Engineer: The target is a nonstructural protein from unclassified Microviridae.

Target sequence: MKLMVFTVYDSAVGAHLQPFFSRSMGEAIRSFQDACNDPQTNFNKHSMDYTLFLLGTFDDAGGVFDTSPPERVSSALELIIKPDSPRTPAPWDADPKIKIGQR

Starting minibinder: QSPAAARRKKENRERAIKYVKFYGGDEDLIRMSQQKMARLKAMMKDNPPGSKIGKELRRLYISSQEEFAAILEAIEEKRARENQ

Structure prediction before any mutation:
Amino acid sequence: MKLMVFTVYDSAVGAHLQPFFSRSMGEAIRSFQDACNDPQTNFNKHSMDYTLFLLGTFDDAGGVFDTSPPERVSSALELIIKPDSPRTPAPWDADPKIKIGQR
Amino acid sequence: QSPAAARRKKENRERAIKYVKFYGGDEDLIRMSQQKMARLKAMMKDNPPGSKIGKELRRLYISSQEEFAAILEAIEEKRARENQ
């Protein structure tokens, strides 16, 4: 099976974070977007500094990477839902005014 | 005329082809790209255009418009090849 290989680049540090695998670019983007919209993460707090890159593929049958120059996919800023916009409730977040015992 | 502008347009097209190949669904990709443009436009209204964030949002918005156009073209070309 071929997995896609991604990193997140931190421009404030000038370094890529630890790479991770995903089965598709859409899956990787959704995972990154979820992290970017979590207020506890640096991706949310410093959204101008983080960018998702595609590095290539990994074939888990042969143990072989096929890499290319890093290709920009999306910045964290592009994927943020505006913090002061009304949120549509998700199944796991039924009310923006979340209190203990109501989730 | 600019050779740099022609190279950038070619690079945008090549990126879009990878999006179409690897995203995991043409309609979901179109929707993601449209939502990105809408979010960026809304965020520009809330950030002064001279601010650091405002300048970056404007750059990203222009880039997202080019990206969306390139994605639509890449999907159309893919479908034309499939009709052979």

Analyst: All structures and changes in binding here are predictions, not measurements.

Engineer: The starting design is our reference. Its Lys36, in helix 2, rests against target Glu78. What does Lys36→Ala do?

Analyst: It is predicted to bind worse. Alanine hardly reaches Glu78, and although binder Leu40 now meets that residue, losing a positive charge beside an acid probably costs more.

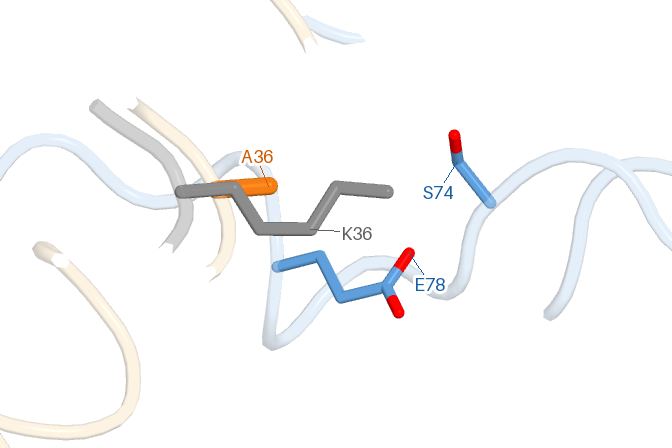
Lys36→Ala, with the old side chain gray, the new one orange, and target Ser74 and Glu78 blue. Throughout, dashed lines are the polar contacts of just the one model drawn; the text counts only contacts that most of the models share.

Engineer: Binder Tyr23, in helix 1, lies against target Gly26 and Ile29, with a backbone hydrogen bond to the glycine. What about Tyr23→Ser?

Analyst: A large predicted loss, with no reliable bound arrangement. Serine is probably too small to cover the surface that glycine leaves open.

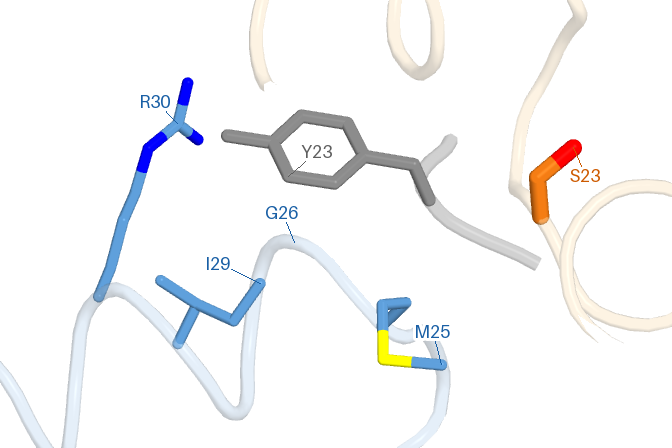
Tyr23→Ser beside target Met25, Gly26, Ile29 and Arg30.

Engineer: Binder Tyr19 touches target Met25 and hydrogen-bonds to the Val73 backbone. Binder Phe22 contacts target Met4 and Met25, sharing a backbone hydrogen bond with the latter. How does Tyr19→Glu/Phe22→Val fare?

Analyst: It is a far poorer predicted binder, and its placement is uncertain. Removing two rings likely strips away hydrophobic packing, though neither mutation can be blamed separately.

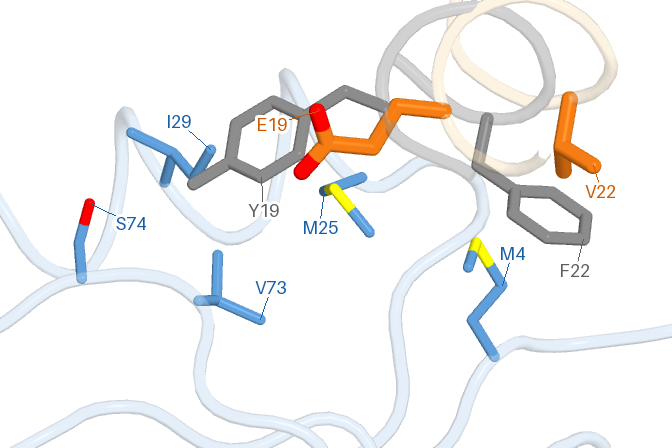
Tyr19→Glu/Phe22→Val laid onto the reference pose, near target Met4, Met25 and Val73.

Engineer: In helix 3, binder Glu56 leans on target Met48 and Leu77. What follows from Glu56→Ala?

Analyst: Predicted binding is about the same, so the reference stays. Alanine only grazes both residues, suggesting those contacts contribute little.

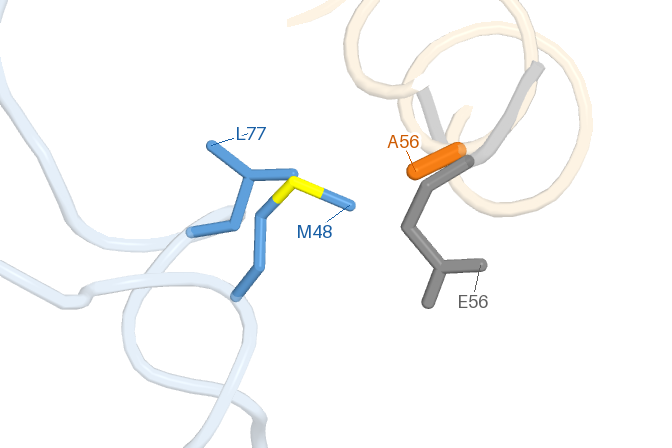
Glu56→Ala beside target Met48 and Leu77.

Engineer: And Phe22→Ile, replacing the ring against target Met4 and Met25?

Analyst: The modelled interface deteriorates. Isoleucine still touches both methionines, but the backbone hydrogen bond to Met25 disappears. Its branched shape may seat the helix less well.

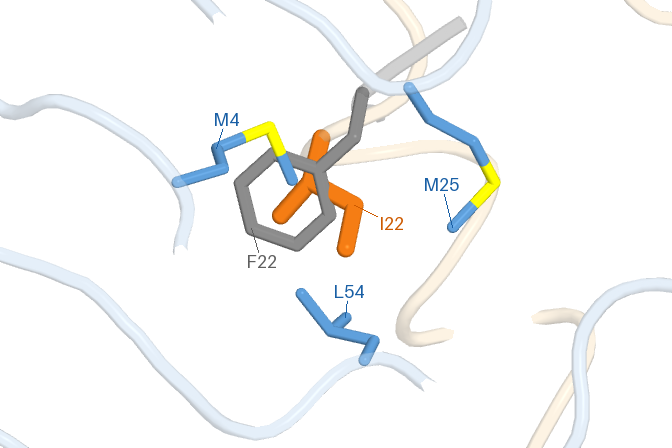
Phe22→Ile among target Met4, Met25 and Leu54.

Engineer: Binder Lys18 and Asp46 form salt bridges with target Glu71 and Lys82, respectively. What about Lys18→Arg/Asp46→Trp?

Analyst: The design is level by the score and is not kept. Arginine preserves its bridge, while tryptophan finds no lasting contact, so the Lys82 bridge seems dispensable.

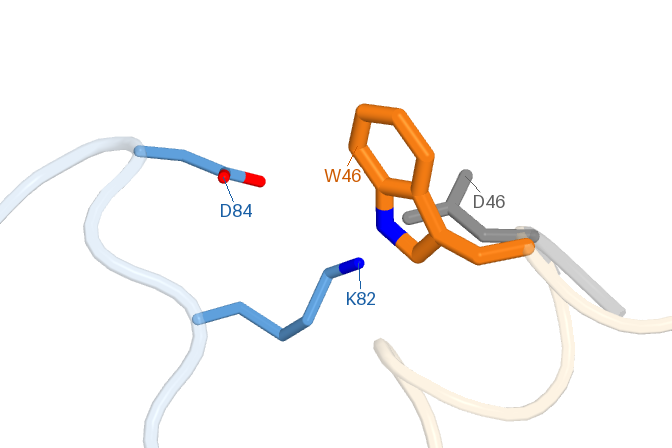
Asp46→Trp near target Lys82 and Asp84, with the old binder laid onto the new pose.

Engineer: Back at the lysine against target Glu78, how does Lys36→Asn do?

Analyst: It is inferior by the score. Asparagine scarcely meets Glu78, so polarity alone apparently cannot replace lysine's reach and charge.

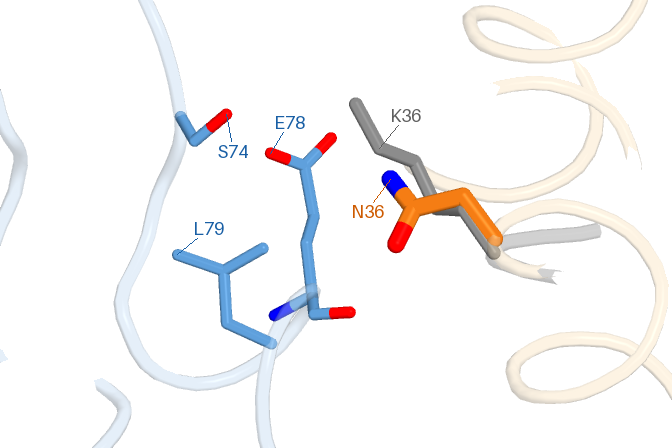
Lys36→Asn near target Ser74, Glu78 and Leu79.

Engineer: What if Tyr23→Leu replaces the ring over target Gly26 and Ile29?

Analyst: It is predicted to bind far worse, with no dependable pose. Taken with serine, this suggests the site needs a broad ring, beyond mere hydrophobicity.

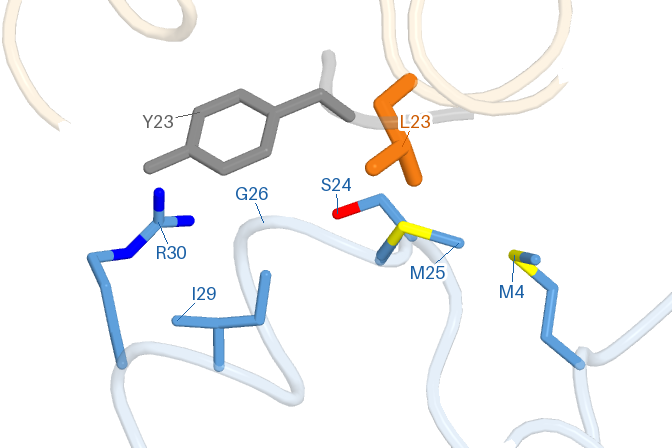
Tyr23→Leu laid onto the reference pose, near target Met25, Gly26 and Ile29.

Engineer: Binder Leu60, in helix 3, sits against target Leu77 and Glu78. What does Leu60→Lys give?

Analyst: A large predicted loss, and the complex cannot be modelled confidently. Despite the nearby acid, burying a charge against Leu77 is probably costly.

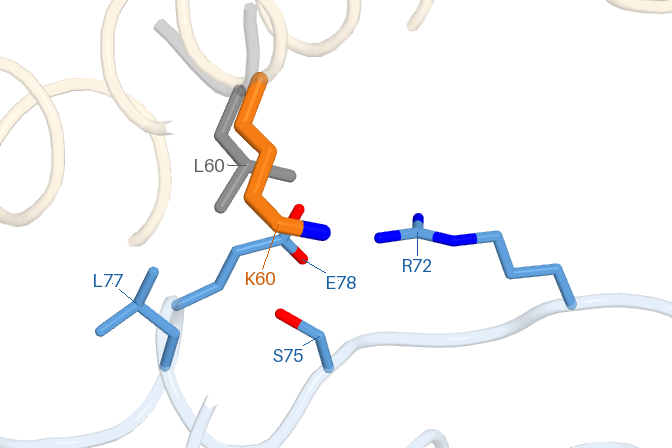
Leu60→Lys near target Arg72, Ser75, Leu77 and Glu78.

Engineer: Binder Glu14, in helix 1, has no consistent target contact. What about Glu14→Arg?

Analyst: It is a better predicted binder and becomes the reference. Arginine forms a salt bridge with target Glu71, and binder Ile53 picks up target Leu77. The charge reversal likely supplies attraction where an acid offered none.

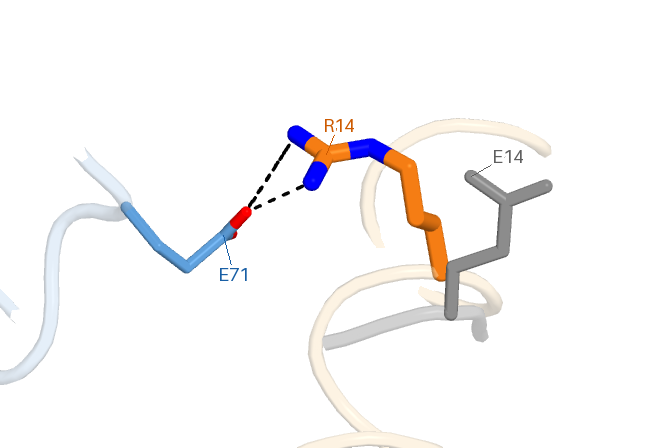
Glu14→Arg beside target Glu71.

Engineer: With binder Arg14 in place, what does Lys36→Ala do at the contact with target Glu78?

Analyst: The modelled interface deteriorates sharply. Alanine again only brushes Glu78, and binder Ile53 loses target Leu77. Lysine's length and charge still seem useful in this setting.

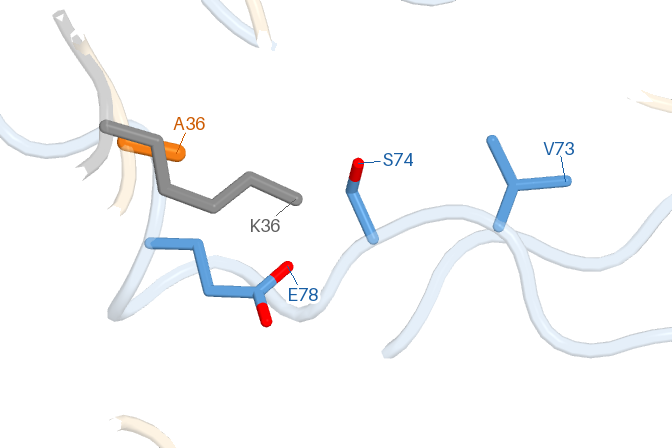
Lys36→Ala near target Val73, Ser74 and Glu78.

Engineer: Binder Tyr19 contacts target Met25 and hydrogen-bonds to the Val73 backbone. What happens with Tyr19→Phe?

Analyst: A large predicted gain, making this the reference. The hydrogen bond goes, but the ring now nestles against both residues, and binder Lys18 gains a hydrogen bond to target Ser68. Burying the hydroxyl in this nonpolar patch may have cost more than its bond repaid.

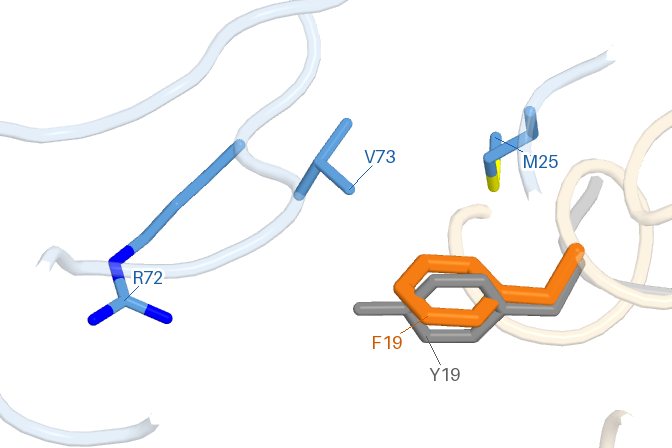
Tyr19→Phe beside target Met25, Arg72 and Val73.

Engineer: Binder Arg15 lies along target Glu71 and hydrogen-bonds to the backbone of target Arg72, close to that residue's positive charge. And Arg15→Val?

Analyst: It is predicted to bind worse. Valine loses the hydrogen bond and most contact with Glu71, which apparently outweighs any relief from repulsion.

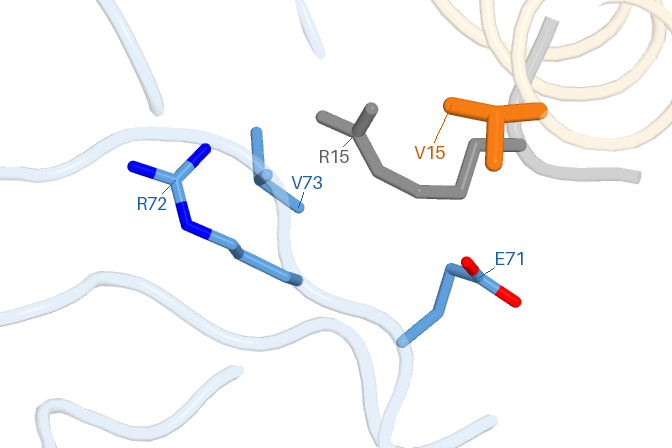
Arg15→Val near target Glu71, Arg72 and Val73.

Engineer: Binder Ile53, in helix 3, touches target Met48. How does Ile53→Met compare?

Analyst: Predicted binding is essentially unchanged, and isoleucine stays. Methionine also reaches target Leu77, but an extra contact need not bring a benefit.

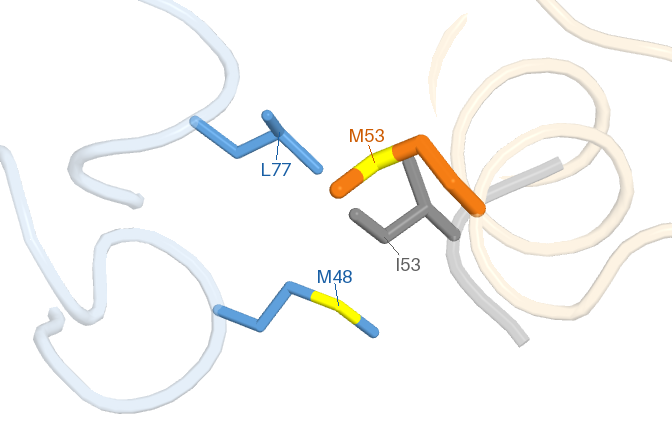
Ile53→Met beside target Met48 and Leu77.

Engineer: Binder Lys36 meets target Glu78, and binder Leu57, in helix 3, meets target Leu77. What about Lys36→Ala/Leu57→Ala?

Analyst: The design is superior by the score, and both mutations enter the reference. Ala36 now sits against Glu78, while Ala57 hardly reaches Leu77. Binder Arg15 gains a hydrogen bond to the target Val73 backbone, binder Met32 meets target Ile29, and binder Glu67 forms a salt bridge with target Arg72. The smaller side chains may let the helices settle differently. Lys36→Ala alone is a predicted loss, so context seems to matter, but no design isolates Leu57→Ala.

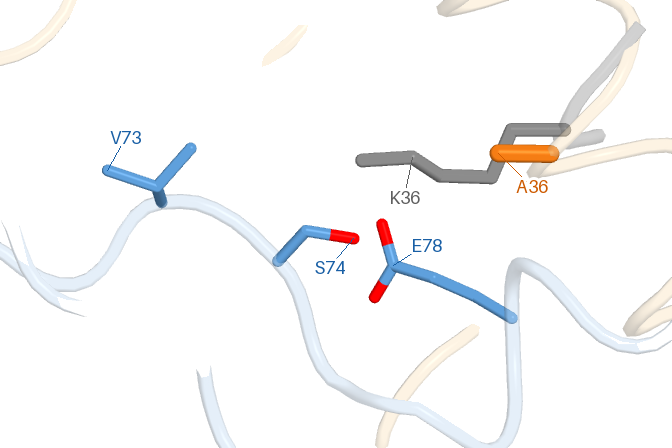
Lys36→Ala from the paired mutations, near target Val73, Ser74 and Glu78.

Engineer: Binder Lys18 bonds with target Ser68 and Glu71, while binder Leu40 touches target Glu78. What does Lys18→Phe/Leu40→Phe do?

Analyst: It is a far poorer predicted binder. Phe40 keeps the Glu78 contact, and Phe18 spreads over target Met25, Leu54, Glu71 and Val73. That packing may not repay the lost salt bridge and hydrogen bond, though either mutation could be responsible.

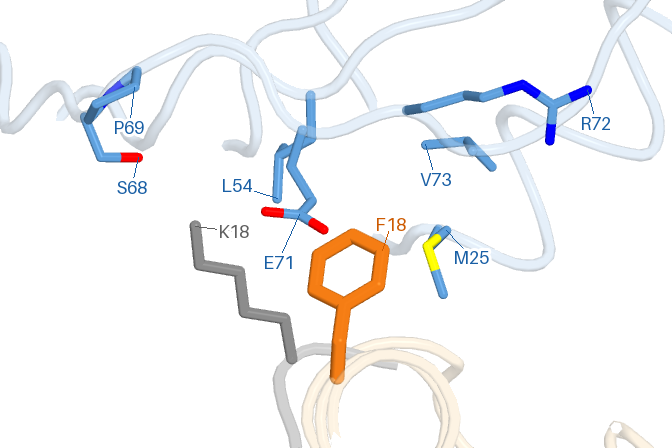
Lys18→Phe among target Met25, Leu54, Ser68, Glu71 and Val73.

Engineer: Binder Arg15 now hydrogen-bonds to the target backbone at Arg72 and Val73, besides touching Glu71. What about Arg15→Ile?

Analyst: A large predicted loss. Isoleucine only skims Glu71, and its side chain cannot donate hydrogen bonds. As with valine, the missing polar reach is the likely cause.

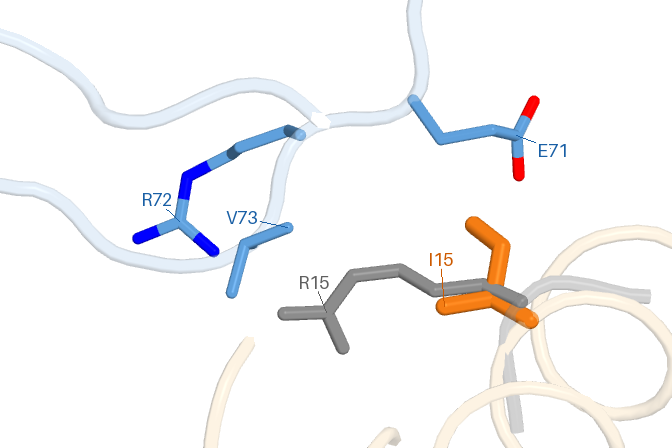
Arg15→Ile near target Glu71, Arg72 and Val73.

Engineer: Binder Phe19 covers target Met25 and Val73. How does Phe19→Val fare?

Analyst: It is inferior by the score. Valine keeps Met25 but loses Val73, probably because it is too short to span both.

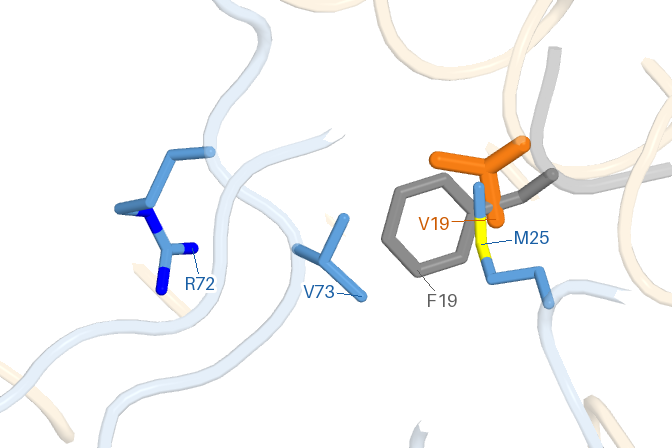
Phe19→Val beside target Met25, Arg72 and Val73.

Engineer: And Phe19→Asp, at that same contact with target Met25 and Val73?

Analyst: It is predicted to bind far worse, with no trustworthy placement. Aspartate likely both removes the packing and brings charge to a nonpolar surface.

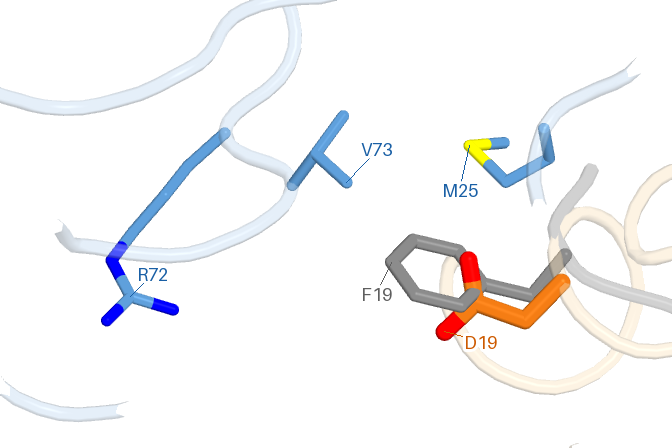
Phe19→Asp near target Met25, Arg72 and Val73.

Engineer: Which design is best overall?

Analyst: The one carrying Glu14→Arg/Tyr19→Phe/Lys36→Ala/Leu57→Ala. It is predicted to bind far better than the start, with a confidently modelled interface.

Final sequence: QSPAAARRKKENRRRAIKFVKFYGGDEDLIRMSQQAMARLKAMMKDNPPGSKIGKEARRLYISSQEEFAAILEAIEEKRARENQ

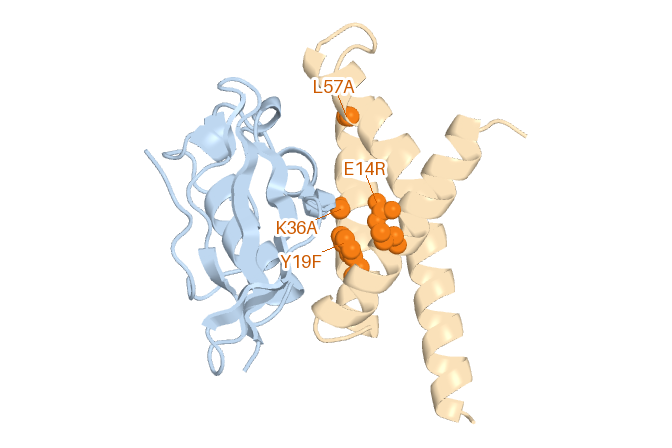
The final complex, with the target pale blue, the binder pale orange, and side chains that differ from the start as orange spheres.

Engineer: What does this target want from a binder?

Analyst: The predictions favor an aromatic cluster on binder helix 1, with Phe19, Phe22 and Tyr23 covering target Met4, Met25, Gly26, Ile29 and Val73. Beside it, they favor long, positive side chains at binder positions 14, 15 and 18, surrounding target Glu71, with binder Arg15 also bonding to the target strand's backbone. A second hydrophobic anchor appears to be binder Leu60 against target Leu77.

At binder position 36, facing target Glu78, lysine is preferred while binder Leu57 remains, and alanine is favored only together with Ala57. Binder positions 46, 53 and 56 seem tolerant of the mutations tried. The predictions argue against shrinking the aromatic residues, putting charge at binder positions 19 or 60, and trading the basic residues around target Glu71 for hydrophobic ones.